Questions on a minibinder for a molybdate-binding protein

A single phenylalanine, on a helix of the target, is the greasy centre of this site: five side chains of the starting binder lie against it, and amide-bearing residues surround it. The target is the molybdate ABC transporter substrate-binding protein from Pseudomonadota, a protein that captures molybdate for import into the cell. The binder is a minibinder of 63 residues.

Target sequence: MLNRRSFGVGIAAALFAFGTLAGPAMAATARVAVAANFTAAAKEIGTAFQKQSGDTIDFSFGSTGQLYNQISNGAPFDVFLAADTKRPKMALDQGYAVKGTDFTYAIGQIVLYSTDADLVKGKQTLTKADFDKIAIANPKTAPYGTAAVQAMKAMGVYASLKPKVVQGNNIAQTFQFVESGNAALGFVAFSEVAQSEKGSRWVVPSDTYDPIRQNAVILKNGKGNAVAKAFVDFLKGPQAARIIKKYGYATAKGN
Starting binder sequence: MEWSEYETPDYTMEKAYIGDTLFAYIYRKKNGIYTPLGYKIFPASEAEKMTPEELLEEALKSL

Predicted structure:
Amino acid sequence: MLNRRSFGVGIAAALFAFGTLAGPAMAATARVAVAANFTAAAKEIGTAFQKQSGDTIDFSFGSTGQLYNQISNGAPFDVFLAADTKRPKMALDQGYAVKGTDFTYAIGQIVLYSTDADLVKGKQTLTKADFDKIAIANPKTAPYGTAAVQAMKAMGVYASLKPKVVQGNNIAQTFQFVESGNAALGFVAFSEVAQSEKGSRWVVPSDTYDPIRQNAVILKNGKGNAVAKAFVDFLKGPQAARIIKKYGYATAKGN
Amino acid sequence: MEWSEYETPDYTMEKAYIGDTLFAYIYRKKNGIYTPLGYKIFPASEAEKMTPEELLEEALKSL
């Protein structure tokens, strides 16, 4: 005969269990380092992920090289979305990343872009060079800057244009130099202009530069983070693929 | 064009001139993570009269 003096325990255990189990569900988070070209896509993917999972992503944006330097110095990122394959491989080789977690999430493109609707007409805009400043991202730290220099060299215009170059520390700063009118045109990420009809643009022929293959990797700090794992799974999924395609990336998968 | 940096315990400002315009990019520092807060544009004629600390303070007002 169970003692009814535990009435508070019996009923309170049911109420306590529901009250305690129904207590505030703390939203979990992951810290994700994101190459600047992917800023808009990452924010939209993060919003869709939060709607589905209830979890948040804390993004930090910068050039791939700058983010790698933060990672190598012990910054507590859980996932790294790079703009190349090189820095994710370096993270793996140096023990900053979890082996077997690297994959290609996007293939990027550079465009020649101006806010002037009549300025960019193709390669001839570069050979005429009838402008004072052309913006690129820093080719040492930003893979989109590396691609811009490769493209200009392949087109035979780099030597003549080099004195006119202004450099952003990442592709977002590069875009802002053009958008503010402080460079007449620039090599920007296609993703930065994919949803706009503004100005003039020329999609740079992909055979003039090495493919901008963008790899992600789970970092050592992220190994035990269930939100980081779920975000990476979401990033590989069909909803993320639709967003990535909308921003003008190619994908490794045929979605 | 050349980039310069100004650092405090909580912030980093990256800045560069393009012609007559200063671009100032502000980052918050926490636990080795640099979080971009945005940027501010200053006329060069105004920026040249300001210390880096004054530039940072002015940029933060709008960010």

That phenylalanine is the target's F177. In the starting design, the binder's M1, W3, I18, F23 and Y25 all pack against it. Around it lie the target's N169, Q173, Q176 and N182, which offer hydrogen bonds to the binder's W3, E14, T21, Y25 and Y27. Further out, the binder's I33 rests on the target's P76 and F77, and Y34 meets S60 and Q70. What each substitution does is inferred from how a structure prediction model rates the interface, so structures and outcomes alike are computed, not measured. Each variant changes the working design, meaning the best one so far.

Q: S62 lies in the binder's second helix, next to the end of the chain. Does S62K cost us anything in predicted binding to the target?

A: No, it is predicted to gain binding, and it becomes the working design. Neither the old serine nor the new lysine keeps a steady contact with the target, so the contacts don't explain the gain. Lysine does add a positive charge, but how that would help is not visible here.

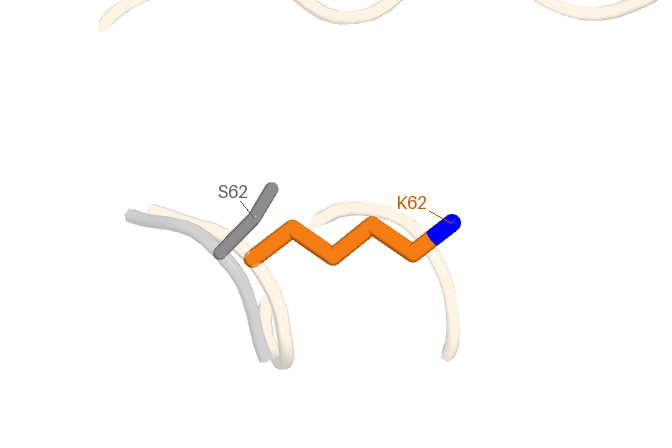
Close-up of S62K, with the old side chain in gray and the new one in orange; no target residue (blue in these views) is close enough to be drawn. Each close-up shows one of several predicted models, with close polar atoms joined by dashes; the discussion ignores those that don't recur across predictions.

Q: M1 opens the binder chain, in a loop. Does M1L compromise the predicted recognition of the target?

A: Yes, recognition is predicted to be badly compromised, and the working design stays as it was. M1 packs on the target's V166, Q167 and F177. With leucine the model finds no placement it trusts, so the new contacts can't be read. Both side chains are greasy, so the likely difference is shape: methionine is long and unbranched, leucine shorter and forked.

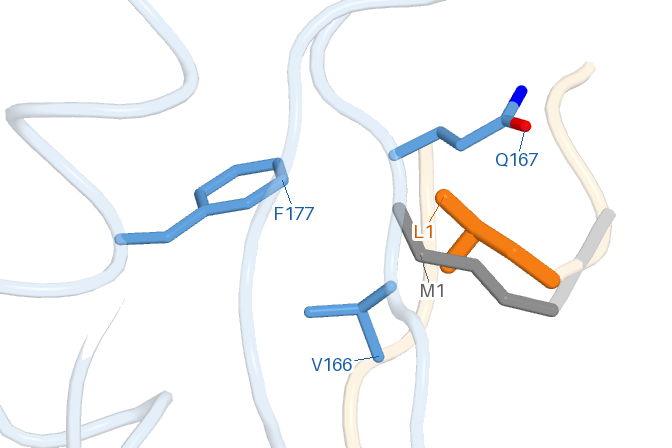
Close-up of M1L, with the target's V166, Q167 and F177.

Q: E14 sits on the binder's second strand. Is E14K predicted to be a gain-of-affinity substitution?

A: No, it is predicted to reduce affinity greatly, and it is not carried forward. E14 hydrogen-bonds to the target's N169 and Q173. The lysine variant gives no dependable pose. The substitution swaps a negative charge for a positive one, which probably costs the binder the pairing that glutamate had with these two amides.

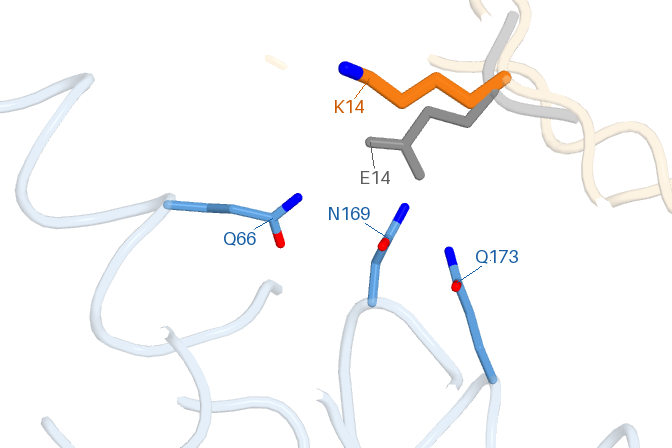
Close-up of E14K, the variant laid onto the earlier design's pose, with the target's Q66, N169 and Q173.

Q: Y25 is on the third strand, facing the target's helix. Does Y25M give this binder better predicted affinity than the working design has?

A: No, much poorer affinity is predicted, and the working design is kept. Y25 packs on the target's Q173, Q176 and F177 and hydrogen-bonds to Q176. With methionine, the predicted complex is too uncertain to read. Methionine is still greasy, but it has neither a ring nor a hydroxyl, and that loss is a reasonable suspect.

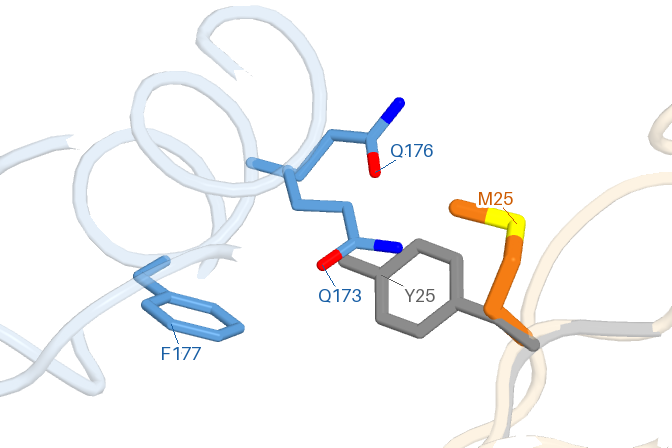
Close-up of Y25M, the variant laid onto the earlier design's pose, with the target's Q173, Q176 and F177.

Q: F23 is two residues before Y25 on the same strand. Categorise F23Q by its predicted effect: affinity-enhancing, affinity-reducing or affinity-neutral.

A: Affinity-reducing, by a large predicted margin, so the working design does not change. F23 packs on the target's F177 and N182. The glutamine variant has no reliable docked position. Glutamine is polar and has no aromatic ring, so it is probably a poor partner for F177.

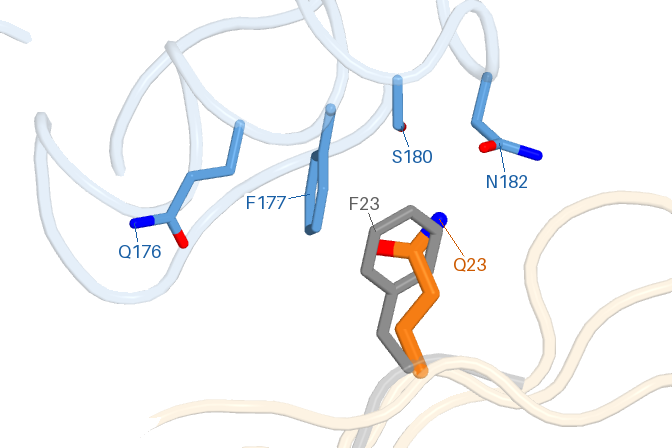
Close-up of F23Q, the variant laid onto the earlier design's pose, with the target's Q176, F177, S180 and N182.

Q: Y27 comes further along the third strand. Does Y27T cost us anything in predicted binding?

A: Yes, much of the binding is predicted to be lost, and the variant is dropped. Y27 hydrogen-bonds to the target's Q173. With threonine, the model can't place the binder with confidence. Threonine keeps a hydroxyl but is far shorter, so it probably can't reach Q173 as tyrosine does.

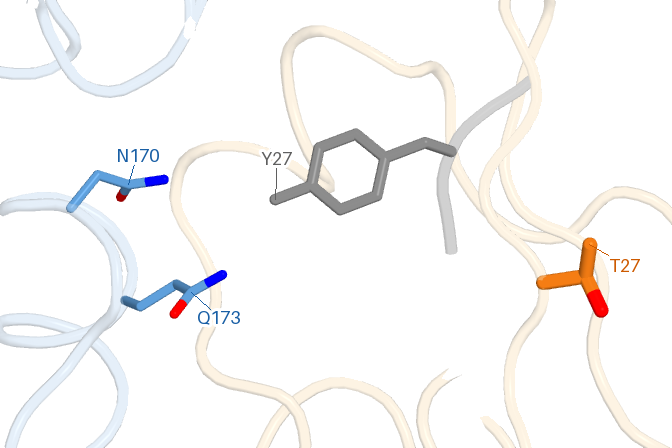
Close-up of Y27T, the variant laid onto the earlier design's pose, with the target's N170 and Q173.

Q: Y39 lies on the fourth strand. Does Y39R compromise predicted recognition of the target?

A: Yes, severely, according to the prediction, and the working design stands. Y39 packs on the target's Q176. The arginine variant yields no trustworthy pose, so any new contact is unknown. Arginine is long enough to reach outward, but it trades an aromatic ring for a charge, which may suit this spot less well.

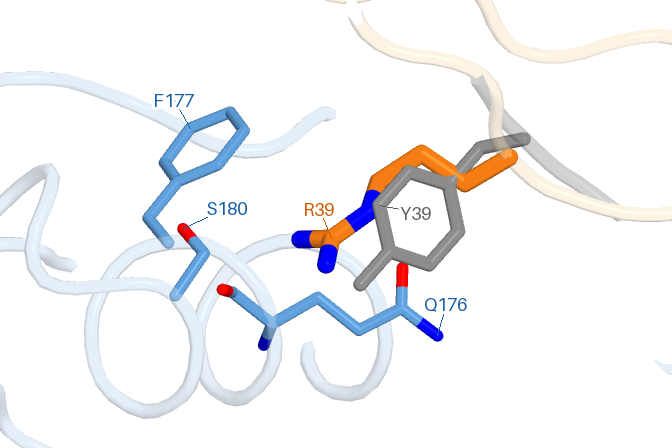
Close-up of Y39R, the variant laid onto the earlier design's pose, with the target's Q176, F177 and S180.

Q: I18 is on the second strand, at the greasy side of the site. Is I18K predicted to be a gain-of-affinity substitution?

A: No, a large drop in affinity is predicted, and the working design carries on unchanged. In it, I18 packs on the target's K133, V166, F177 and N182. The lysine variant can't be docked with any certainty. The likely problem is a positive charge placed among greasy neighbours and close to K133, which is itself positive.

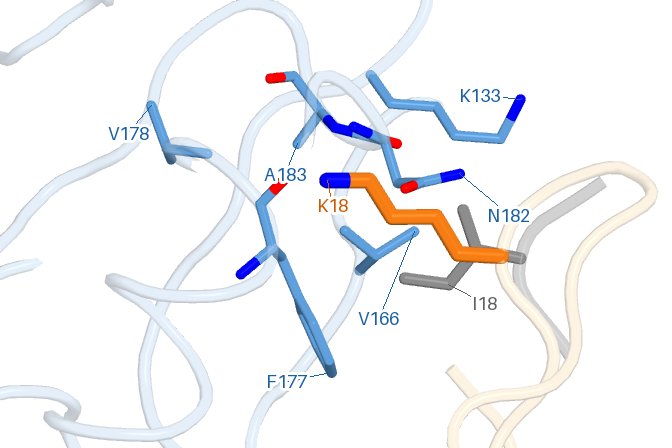
Close-up of I18K, the variant laid onto the earlier design's pose, with the target's K133, V166, F177, V178, N182 and A183.

Q: W3 is in the loop at the start of the binder. Does W3N give better predicted affinity than the working design has?

A: No, far poorer affinity is predicted, so W3 stays. Its side chain hydrogen-bonds to the backbone of the target's Q167 and to N169, and it packs on G168, N169, Q173 and F177. With asparagine no clear complex emerges. Asparagine can still hydrogen-bond, but it is small and has no aromatic surface, so most of that packing would probably go.

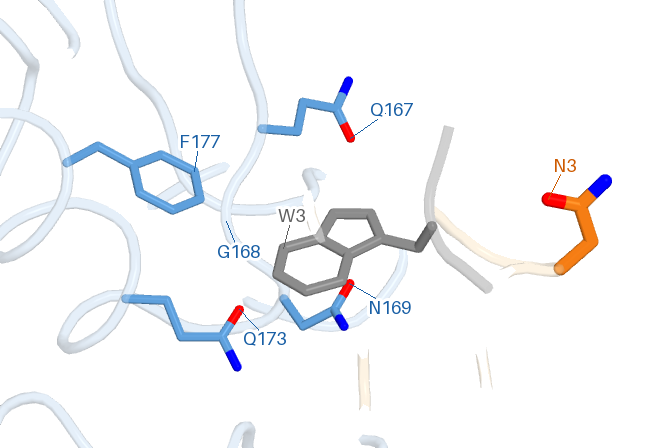
Close-up of W3N, the variant laid onto the earlier design's pose, with the target's Q167, G168, N169, Q173 and F177.

Q: Back at E14 on the second strand, the charge can be kept and the side chain shortened. Categorise E14D by its predicted effect: affinity-enhancing, affinity-reducing or affinity-neutral.

A: Affinity-reducing, by prediction, though the loss is smaller than with E14K; the glutamate is retained. The hydrogen bonds to the target's N169 and Q173 disappear, and D14 has only a marginal contact with N169. Aspartate has the same charge but is one carbon shorter, so reach seems to matter as well as charge.

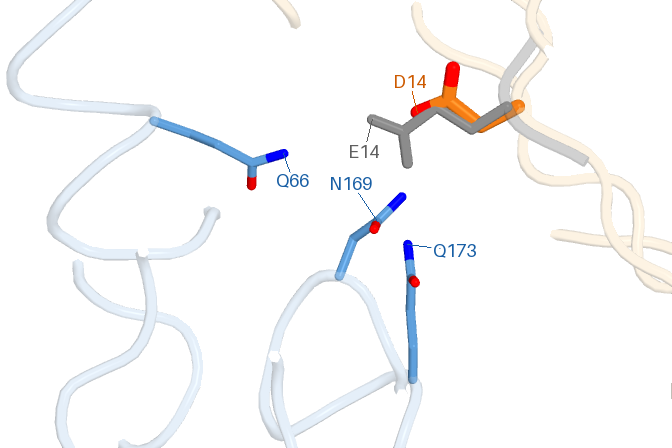
Close-up of E14D, with the target's Q66, N169 and Q173.

Q: G32 is in the loop between the third and fourth strands. Does G32L cost us anything in predicted binding?

A: Yes, a great deal is predicted to be lost, and the working design is unchanged. G32 has only slight contact with the target's Q70 and A75, so little direct binding was at stake. The leucine variant has no believable pose. A bulky side chain where there was none may disturb the loop or crowd the target; the contacts can't say which.

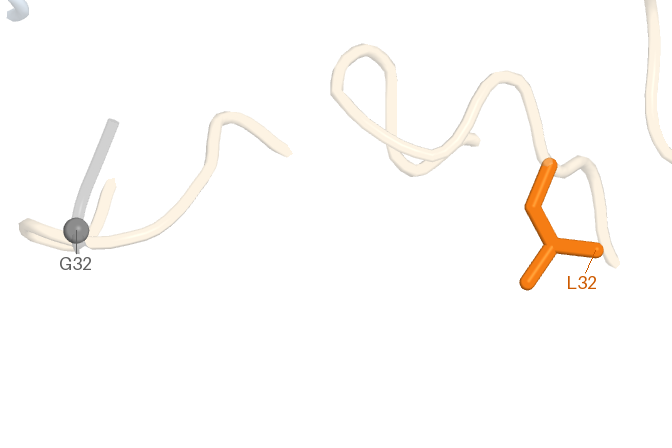
Close-up of G32L, the variant laid onto the earlier design's pose; no target residue is close enough to be drawn.

Q: T12 is on the second strand, two residues before E14. Does T12Y compromise predicted recognition of the target?

A: No, recognition is predicted to improve, and this variant becomes the working design, now with both K62 and Y12. Neither T12 nor Y12 holds a steady contact with the target. The one change seen is nearby, where E14 now also packs on the target's N169. The new tyrosine may help to settle E14, but that single contact is thin evidence.

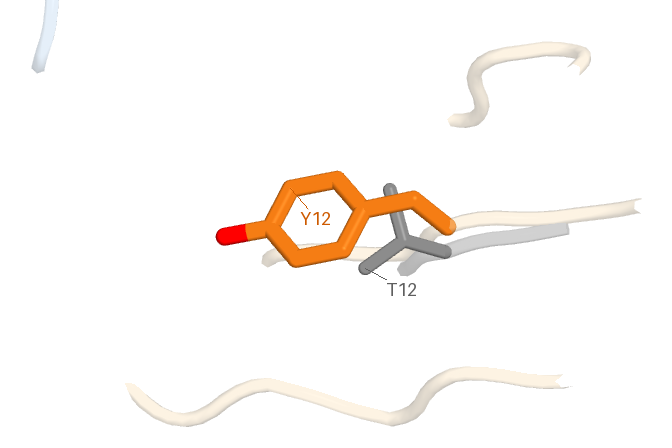
Close-up of T12Y; no target residue is close enough to be drawn.

Q: Y34 is on the fourth strand, at the edge of the site. Is Y34Q predicted to be a gain-of-affinity substitution?

A: No, affinity is predicted to be about the same, and the working design keeps its tyrosine. The contacts are the same too: residue 34 hydrogen-bonds through its own backbone to the target's S60 and Q70, and its side chain packs on Q70. Backbone bonds don't depend directly on the side chain, which probably explains the tolerance.

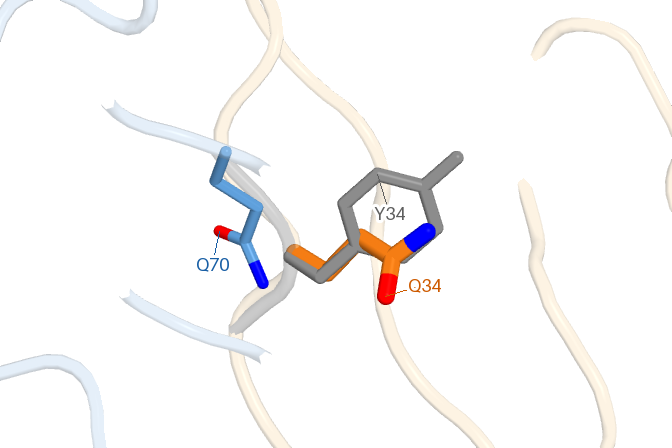
Close-up of Y34Q, with the target's Q70.

Q: Y25 again, this time with a small side chain. Does Y25S give better predicted affinity than the working design has?

A: No, much poorer affinity is predicted, and Y25 remains. In the current design it packs on the target's Q173 and F177 and hydrogen-bonds to Q176. The serine variant leaves the model without a firm answer on the pose. Serine has a hydroxyl but no ring and little reach, so a hydroxyl alone is apparently not enough.

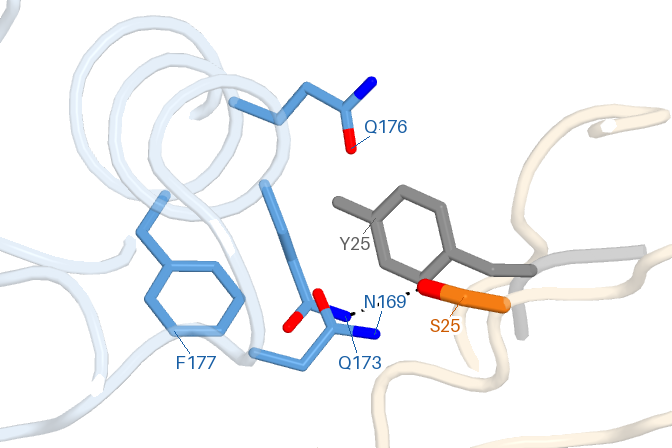
Close-up of Y25S, with the target's N169, Q173, Q176 and F177.

Q: The same position can also take a long, charged side chain. Categorise Y25K by its predicted effect: affinity-enhancing, affinity-reducing or affinity-neutral.

A: Affinity-reducing, again by a wide predicted margin, and the working design is untouched. The contacts at stake are those just described, with the target's Q173, Q176 and F177, and once more no pose can be relied on. Lysine has length and can hydrogen-bond, but it lacks the ring, as methionine and serine do.

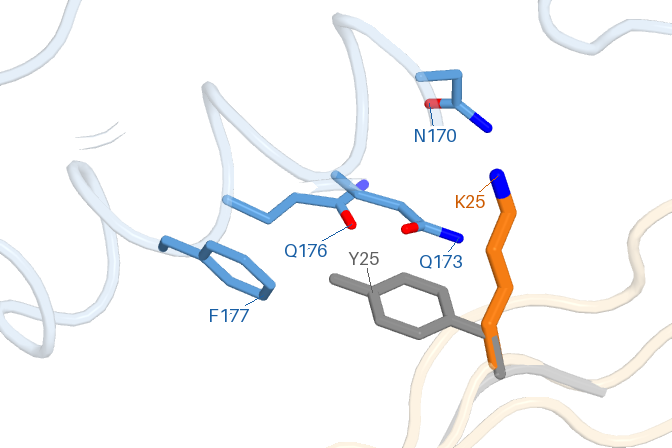
Close-up of Y25K, the variant laid onto the earlier design's pose, with the target's N170, Q173, Q176 and F177.

Q: I41 is on the fourth strand, two residues after Y39. Does I41R cost us anything in predicted binding?

A: Yes, some binding is predicted to be lost, and I41 is kept. I41 only grazes the target's S180, whereas R41 packs on S180 and hydrogen-bonds to N182. Meanwhile the binder's I18 loses its packing on V166. The new polar contacts may not repay that greasy one, though the contacts alone don't settle it.

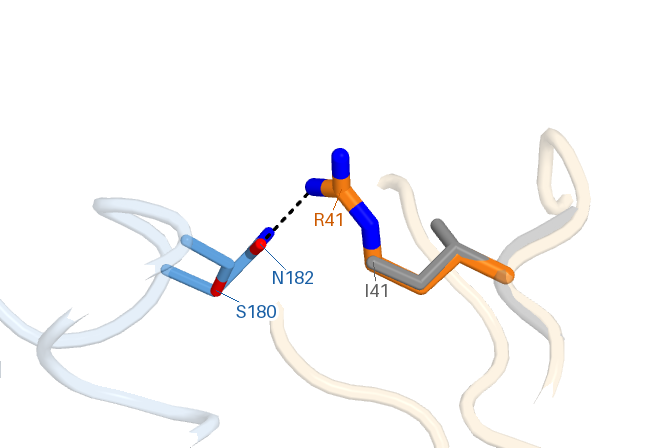
Close-up of I41R, with the target's S180 and N182.

The best design overall is therefore the one carrying S62K and T12Y. It is predicted to be far better than the start, with a confidently modelled interface, although neither new side chain holds a steady contact with the target.

Final binder sequence: MEWSEYETPDYYMEKAYIGDTLFAYIYRKKNGIYTPLGYKIFPASEAEKMTPEELLEEALKKL

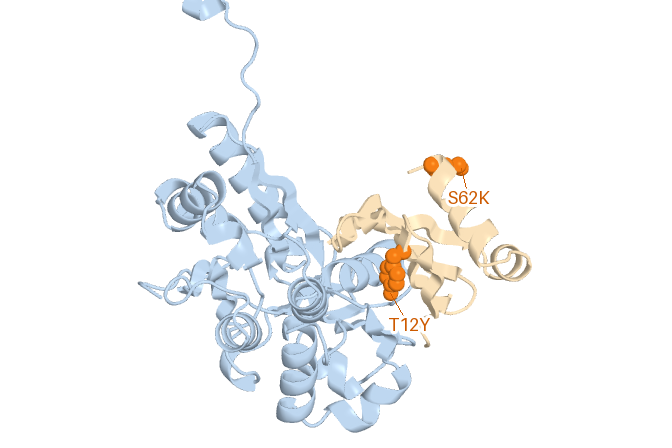
The whole final complex, with the target in pale blue, the binder in pale orange, and the side chains that differ from the start as orange spheres.

What does this target want from a binder? The predictions favor a greasy, partly aromatic cluster over the target's F177: M1, W3, I18, F23 and Y25. M1 did not tolerate even leucine, and Y25 seems to need its ring and hydroxyl together, since methionine, serine and lysine all failed in the model. Around that cluster, the predictions favor side chains that reach the target's amides: a glutamate at 14, with both its charge and its length, for N169 and Q173, and a tyrosine at 27 for Q173. Y39, against Q176, is better left aromatic than made into arginine. T21 and I33 also touch the target, but they were never varied, so their importance is untested.

The things to avoid are a positive charge at 14, 18, 25 or 39, a shortened side chain at 14 or 27, and bulk at G32. An added hydrogen bond is no guarantee of a gain, as I41R shows. Position 34 has room for change, since glutamine does about as well there as tyrosine. Positions away from the contacts deserve attention too: both predicted gains came from such places, for reasons the contacts leave largely open.